Tuning a minibinder against a bacterial acetyltransferase

The starting design is a helical minibinder of 89 residues: GERRRKIERLLREVKRIAERRIDELERRGASPREIRRMRRNLLESLRDPRYLDSPETVELFFRGYKRVMGSELSEEDREYLERLVREVR

Its target is a bacterial acetyltransferase, or possibly one domain of it: MNEVRDNRAEQEFTLEVDGERAVAAYQLYGDEIVFTHTVVPPAIEGRGVGSRLIRVALDSARDRGLKVLPQCPFVADFIRKHPGYRDLVG

Predicted complex (target, then binder):
């Protein structure tokens, strides 16, 4: 099982599953991180890949003291459903 | 339902404004790389609207959207879109 990586040069979190790559792209503005979109390839949909990716990404934002702006609808919905992350929203 | 229709209208208007802005940047001579980046940042999030099904999620989404648009979102367009977001409730 591969782990989520933060590819800072490309500004994206990635998780590889079965040779497929899921991505959570972001942009940084000072102390804010904006999650712009999330892509989970169809071959690995329905396996919790997107949720694992976003959980790690949000935990990372918390550890770095960043405020989160969830432009990505998946991330916005994830935060709404997981109130422990709502305090991160800028 | 009525809420779904309001969300769909909001998304159509966000997309229209974003595409207009991208076209304007292109006319001003923005590089192909800059245009691809703007399309990715402004349009990719609109490709899968499944998760935009509650007022709270729409409000969170739009906060992020405004930040990415930054100063490229005119005051008039911002106020218009904010009104549409409020109407989703």
């Amino acid at each position: 099982m591969n782990e989520v990586r933060d590819n800072r040069a490309e500004q994206e979190f990635t998780l590889e599953v079965d040779g497929e790559r899921a991505v959570a792209a972001y942009q940084l503005y000072g102390d804010e991180i904006v999650f712009t979109h999330t892509v989970v390839p169809p071959a690995i949909e329905g396996r919790g890949v997107g949720s694992r990716l976003i959980r790690v990404a949000l935990d990372s934002a918390r550890d770095r003291g960043l405020k989160v702006l969830p432009q990505c609808p998946f991330v916005a919905d994830f935060i709404r459903k997981h109130p422990g992350y709502r305090d991160l929203v800028g | 339902g009525e809420r779904r229709r309001k969300i769909e209208r909001l998304l159509r208007e966000v997309k229209r404004i974003a595409e207009r802005r991208i076209d304007e940047l292109e006319r001003r001579g923005a590089s192909p790389r800059e245009i691809r980046r703007m399309r990715r940042n402004l349009l990719e999030s609109l490709r899968d609207p499944r998760y935009l099904d509650s007022p709270e999620t729409v409000e969170l989404f739009f906060r992020g959207y405004k930040r990415v648009m930054g100063s490229e979102l005119s005051e008039e367009d911002r106020e218009y879109l904010e009104r549409l977001v409020r109407e989703v409730r």

The binder's second helix lies against the target's His37, Gln71, Pro73 and Phe74. Its third reaches from the target helix bearing Ala76 and Arg80 to the strands bearing Tyr29, Glu32 and Val34. All structures and effects on binding here are computed, not measured, and may be mistaken. Each candidate is made from the best design so far, the incumbent, and compared with it.

1. What does glutamate in place of Arg20 do? It is predicted to destabilize the complex greatly, and is dropped. Arg20, in the binder's first helix, has no steady contact with the target, yet the mutant cannot be placed with confidence. Reversing the charge might disturb the binder's own fold, but the contacts offer no explanation.

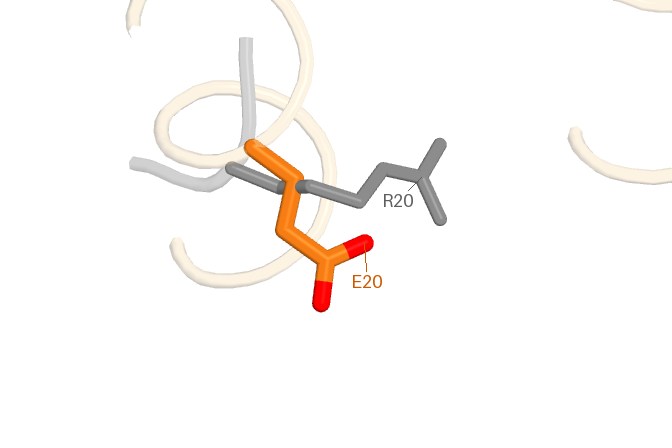
Glutamate (orange) in place of Arg20 (gray), with no target residue, blue in other close-ups, near enough to draw. Here and below, any dashes link polar atoms that lie close in one sampled model; some don't hold up in repeat predictions, and the text doesn't count them.

2. How does valine in place of Arg67 fare? The prediction is a less stable complex, so arginine stays. From the third helix, Arg67 rests on the target's Tyr29, Val34 and Leu69 and forms a salt bridge with its Glu32. Short, uncharged valine reaches only Leu69, so lost packing and lost charge pairing are both plausible costs.

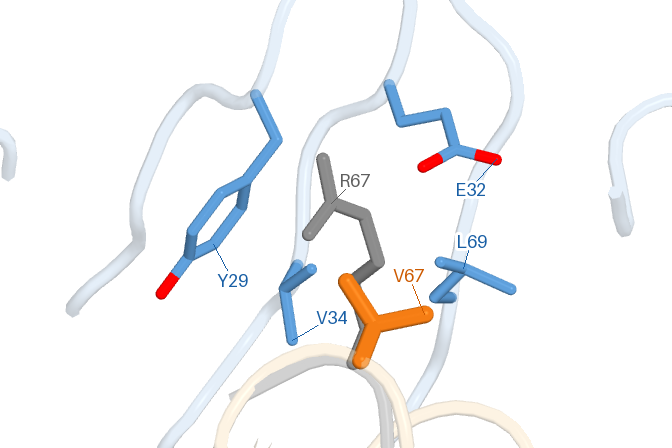
Valine in place of Arg67, with the target's Tyr29, Glu32, Val34 and Leu69.

3. What about tyrosine in place of Arg40? Predicted stability is about the same, and the incumbent stands. Both side chains lean from the second helix onto the target's His37, and tyrosine adds packing and a hydrogen bond to neighboring Thr36. The added contact brings no evident gain.

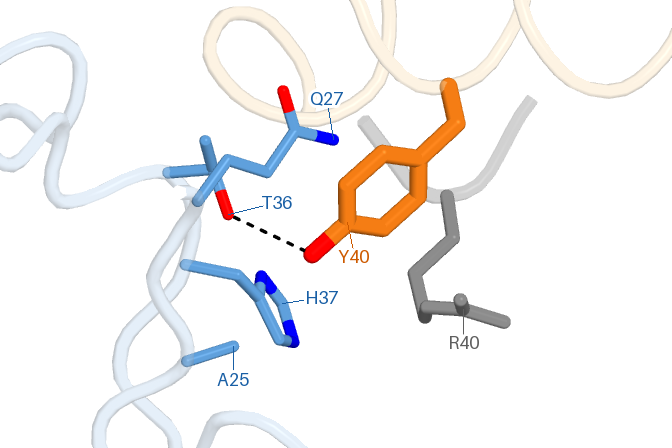
Tyrosine in place of Arg40, with the target's Ala25, Gln27, Thr36 and His37.

4. Does serine in place of Tyr65 matter? It is predicted to leave stability essentially unchanged, and is not kept. In the third helix, a ring lying against the target's Gln71 gives way to a small hydroxyl group that hydrogen-bonds to it, perhaps an even trade.

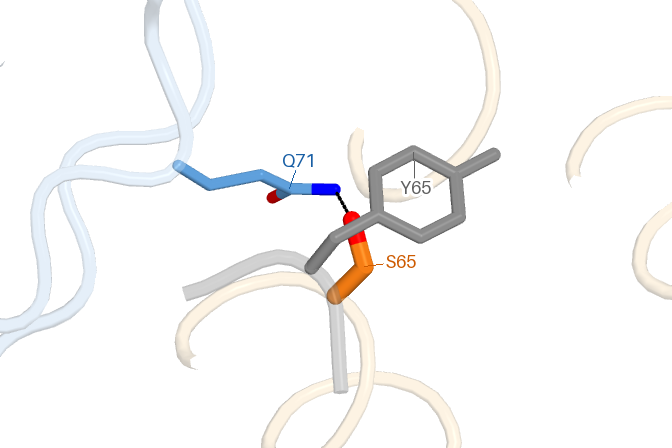
Serine in place of Tyr65, beside the target's Gln71.

5. What follows from alanine in place of Tyr51? This is predicted to destabilize the complex, so tyrosine remains. At the end of the second helix, its ring covers the target's Pro73, Phe74 and Asp77, whereas alanine meets only Pro73. The binder shifts: its Asp48 takes over from Leu52 against Pro73, and its Asn41 loses a backbone hydrogen bond to the target's Gln71. The ring may help seat this end of the helix.

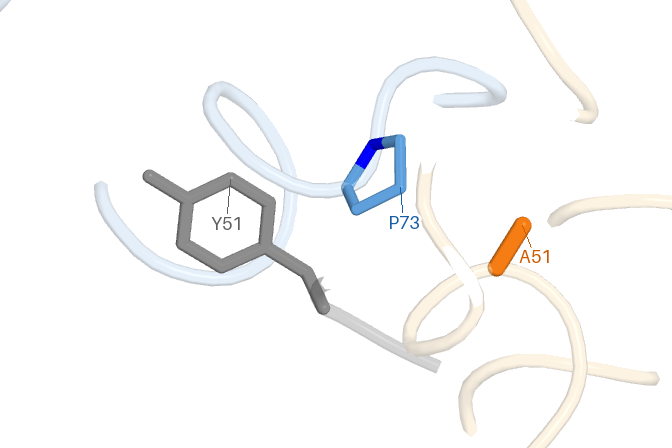
Alanine in place of Tyr51 near the target's Pro73, with the old binder laid onto the new pose.

6. What do histidines in place of Asn41 and Phe61 do together? The pair is predicted to be roughly neutral and is set aside. His41, in the second helix, retains the backbone hydrogen bond to the target's Gln71 and adds contact with its Gln27. His61, in the third, keeps phenylalanine's packing on the target's Gln71 and Pro73 while hydrogen-bonding to the Gln71 backbone. The cost of burying polar rings may offset these additions.

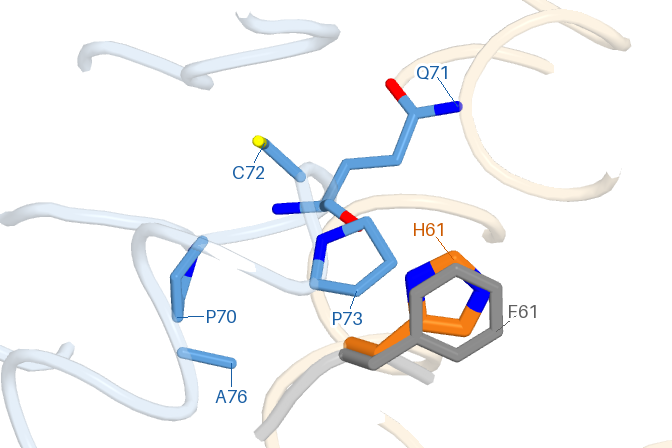
Histidine in place of Phe61, with the target's Pro70, Gln71, Pro73 and Ala76.

7. And tyrosine in place of Glu44? No appreciable change in stability is predicted, so glutamate stays. Acid and aromatic ring alike rest against the target's His37 from the second helix, and the ring finds no new partner.

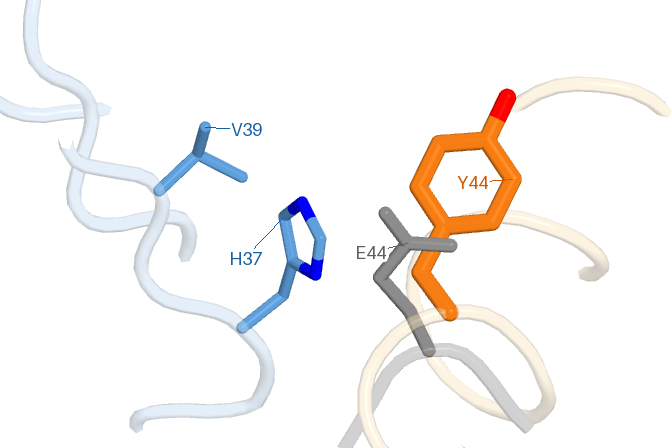
Tyrosine in place of Glu44, with the target's His37 and Val39.

8. How does methionine in place of Phe61 turn out? It is predicted to stabilize the complex, and this candidate becomes the incumbent. Phenylalanine presses on the target's Gln71 and Pro73, while methionine only grazes Pro70 and Gln71. Elsewhere, the binder's Ser45 gains a hydrogen bond to the target's Thr36 backbone. Binder residues Asp48 and Arg50 meet the target's Pro73 and Phe74, as Tyr51 and Leu52 on the binder give up contacts there. A flexible side chain may let the helices settle more comfortably.

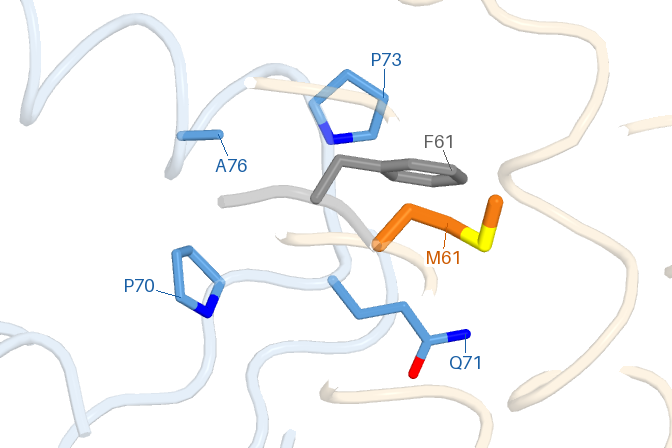
Methionine in place of Phe61, with the target's Pro70, Gln71, Pro73 and Ala76.

9. What happens with leucine in place of Arg67? The complex is predicted to be destabilized, and arginine is retained. Leucine still covers the target's Tyr29, Val34 and Leu69 and even touches Glu32, but cannot form the salt bridge. Taken with valine, this suggests that the position needs charge as well as packing.

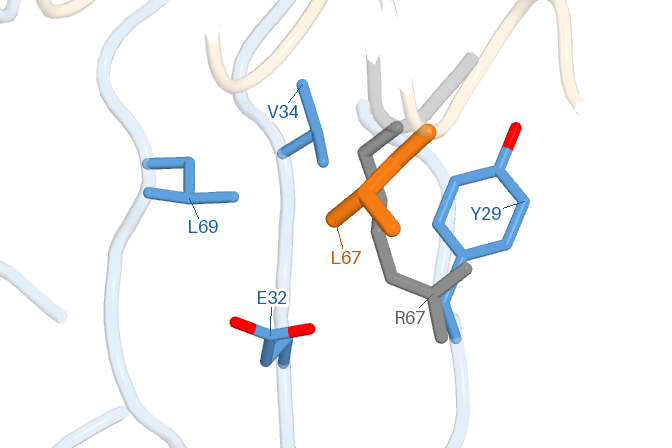
Leucine in place of Arg67, with the target's Tyr29, Glu32, Val34 and Leu69.

10. What of lysine in place of Arg33, with glutamine in place of Gly64? Together they are predicted to destabilize the complex, and neither is kept. Lys33, in the second helix, gains a hydrogen bond to the target's Ala9 backbone. Gly64, in the third, skims the target's Val34, Leu69 and Gln71, while glutamine pushes in and hydrogen-bonds to its Gln27 and Tyr29. However, the binder's Asn41 and Ser45 lose their hydrogen bonds, and its Arg67 leaves Val34. Crowding is plausible, though neither mutation is tested alone.

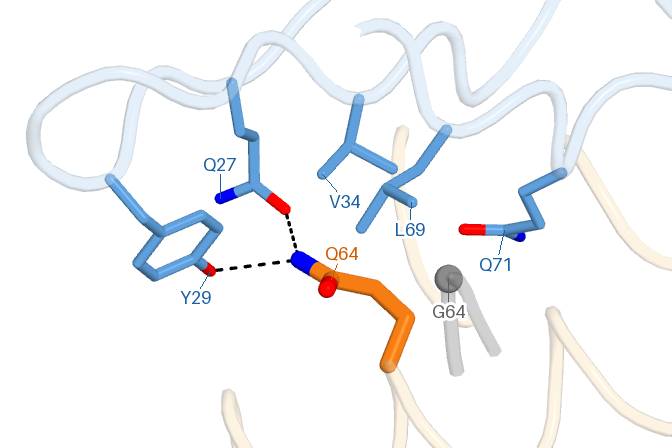
Glutamine in place of Gly64, with the target's Gln27, Tyr29, Val34 and Gln71.

11. What does tryptophan in place of Leu60 bring? The prediction is a more stable complex, and the mutation joins Met61 in the incumbent. Leucine at this third-helix position rests only on the target's Pro70. Tryptophan also reaches its Ala76, Ile79, Arg80, Arg86 and Val89, so the broad ring probably fills a hollow lined by nonpolar groups and arginine stems. The binder's Tyr51 and Leu52 regain their original contacts, while those gained by Ser45, Asp48 and Arg50 lapse.

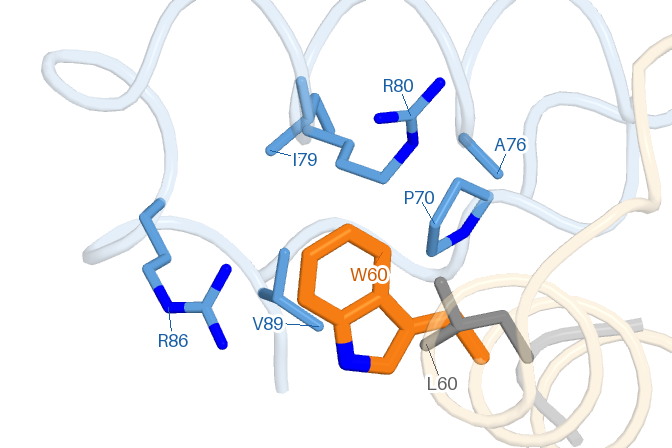
Tryptophan in place of Leu60, with the target's Pro70, Ala76, Ile79, Arg80, Arg86 and Val89.

12. How do leucine in place of Glu44 and asparagine in place of Tyr65 combine? They are predicted to destabilize the complex severely, and are discarded. Leucine keeps the contact with the target's His37, and asparagine hydrogen-bonds to its Gln71, which tyrosine now only brushes. These contacts do not account for the loss, nor show which mutation is responsible.

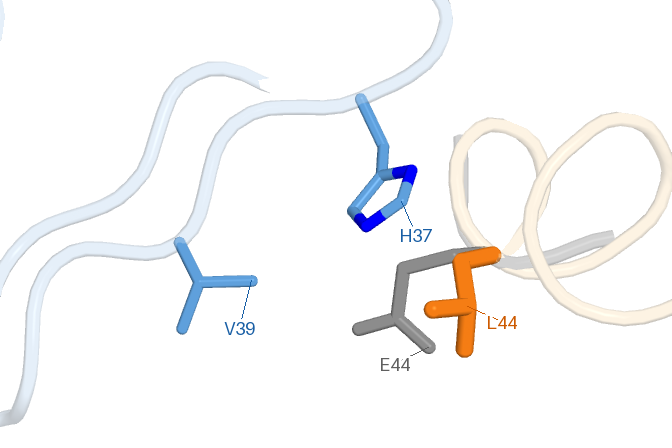
Leucine in place of Glu44, with the target's His37 and Val39.

13. Does asparagine in place of Leu42 make a difference? It is predicted to destabilize the complex, so leucine stays. Either residue only grazes the target's Gln71 from the second helix. Nearby, the binder's Asn41 trades packing on the target's Gln27 for a hydrogen bond to Thr36, and its Glu44 leaves the target's His37. Leucine may support the binder's own packing in a way a polar amide cannot.

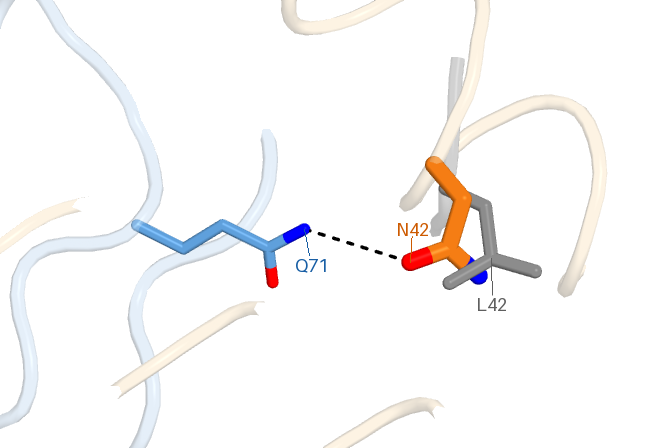
Asparagine in place of Leu42, near the target's Gln71.

14. What comes of phenylalanine in place of Met61 plus valine in place of Gly64? A large destabilization is predicted, and the incumbent holds. Before the change, Met61 lies against the target's Gln71 and Gly64 sits close to its Val34 and Leu69. Afterward, no reliable binding arrangement emerges, so a clash from the added bulk is only a guess.

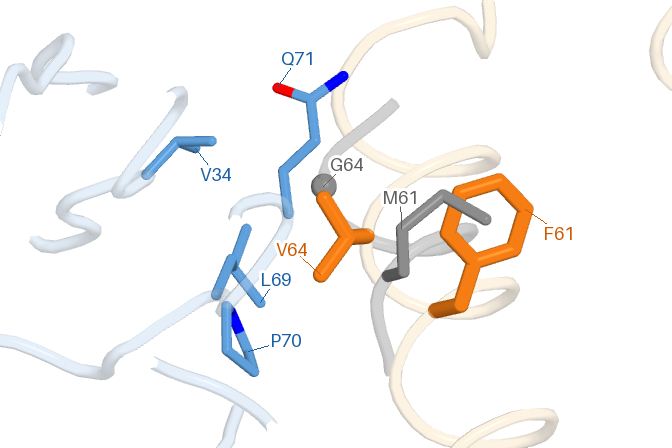
Phenylalanine in place of Met61 and valine in place of Gly64, with the target's Val34, Leu69, Pro70 and Gln71.

15. And serine in place of Met61 with asparagine in place of Gly64? This pair is predicted to destabilize the complex greatly, and is dropped. Serine exchanges packing on the target's Gln71 for a hydrogen bond to its backbone. Asparagine presses on the target's Val34, Leu69 and Gln71, hydrogen-bonding to the last, while the binder's Tyr51 and Leu52 lose contacts. The new polar bonds apparently cannot make up for the disturbed fit.

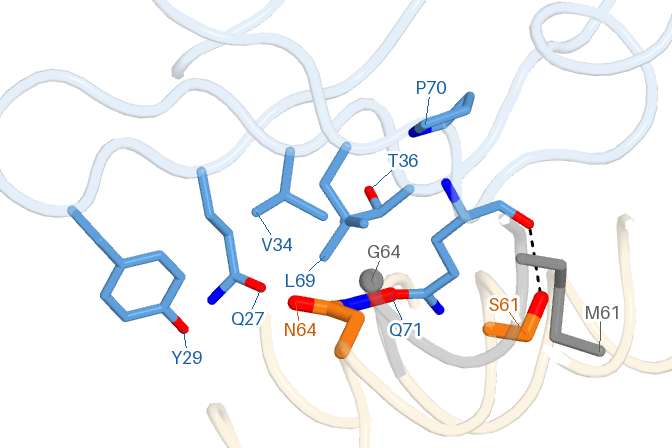
Serine in place of Met61 and asparagine in place of Gly64, with target residues including Val34, Leu69 and Gln71.

16. What results from serine in place of Asp48 and alanine in place of Pro49? They are predicted to stabilize the complex, and both enter the incumbent. The old residues, late in the second helix, have no steady target contact. Serine lightly touches the target's Cys72, Pro73 and Phe74, and alanine brushes Pro73. Removing a charge beside this nonpolar patch may help, as may removing a proline from a helix, but the effects cannot be separated.

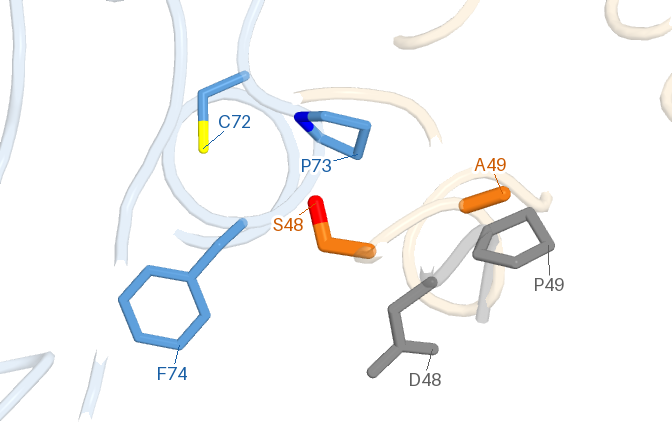
Serine in place of Asp48 and alanine in place of Pro49, with the target's Cys72, Pro73 and Phe74.

17. How do isoleucine in place of Met61 and leucine in place of Gly64 fare? The complex is predicted to be strongly destabilized, so both are rejected. Methionine and glycine sit by the target's Gln71, but their replacements leave the binder's position too uncertain to assign contacts. Branched side chains may not fit such a close approach.

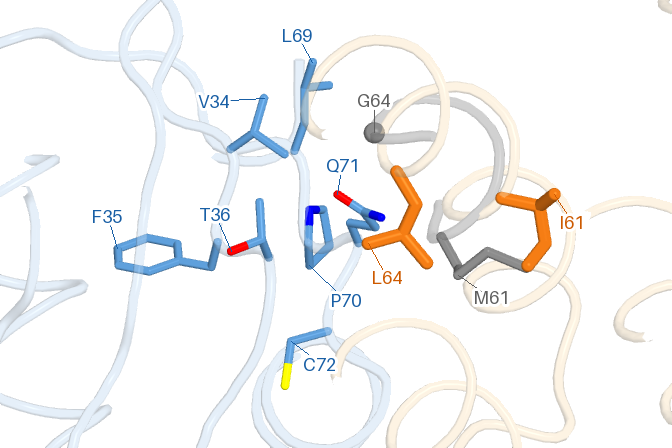
Isoleucine in place of Met61 and leucine in place of Gly64, laid onto the earlier pose near the target's Val34, Leu69 and Gln71.

The best design carries Ser48, Ala49, Trp60 and Met61, and is predicted to form a far more stable complex than the start, with a confidently modelled interface: GERRRKIERLLREVKRIAERRIDELERRGASPREIRRMRRNLLESLRSARYLDSPETVEWMFRGYKRVMGSELSEEDREYLERLVREVR

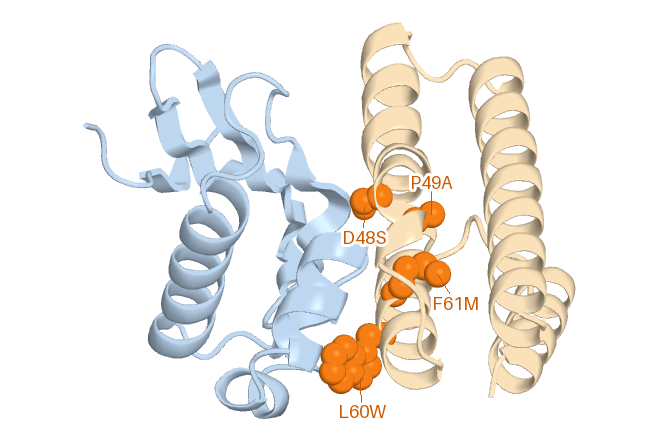
The final complex, with the target pale blue, the binder pale orange and the mutated side chains as orange spheres.

Against this target, the predictions favor a binder with a large aromatic at 60, filling the hollow between the target's Pro70 and Val89, and flexible methionine at 61, beside its Gln71. They favor a long, positive side chain at 67 to pair with the target's Glu32, and a ring at 51 over its Pro73 and Phe74, with serine and alanine together at 48 and 49.

They also favor keeping the binder's Arg20 and Leu42, and avoiding Leu44 combined with Asn65. Glycine looks safest at 64, since every candidate enlarging it fares worse, though always alongside another mutation. Extra hydrogen bonds alone are a poor guide here: the predicted gains seem to come from a better fit of shape.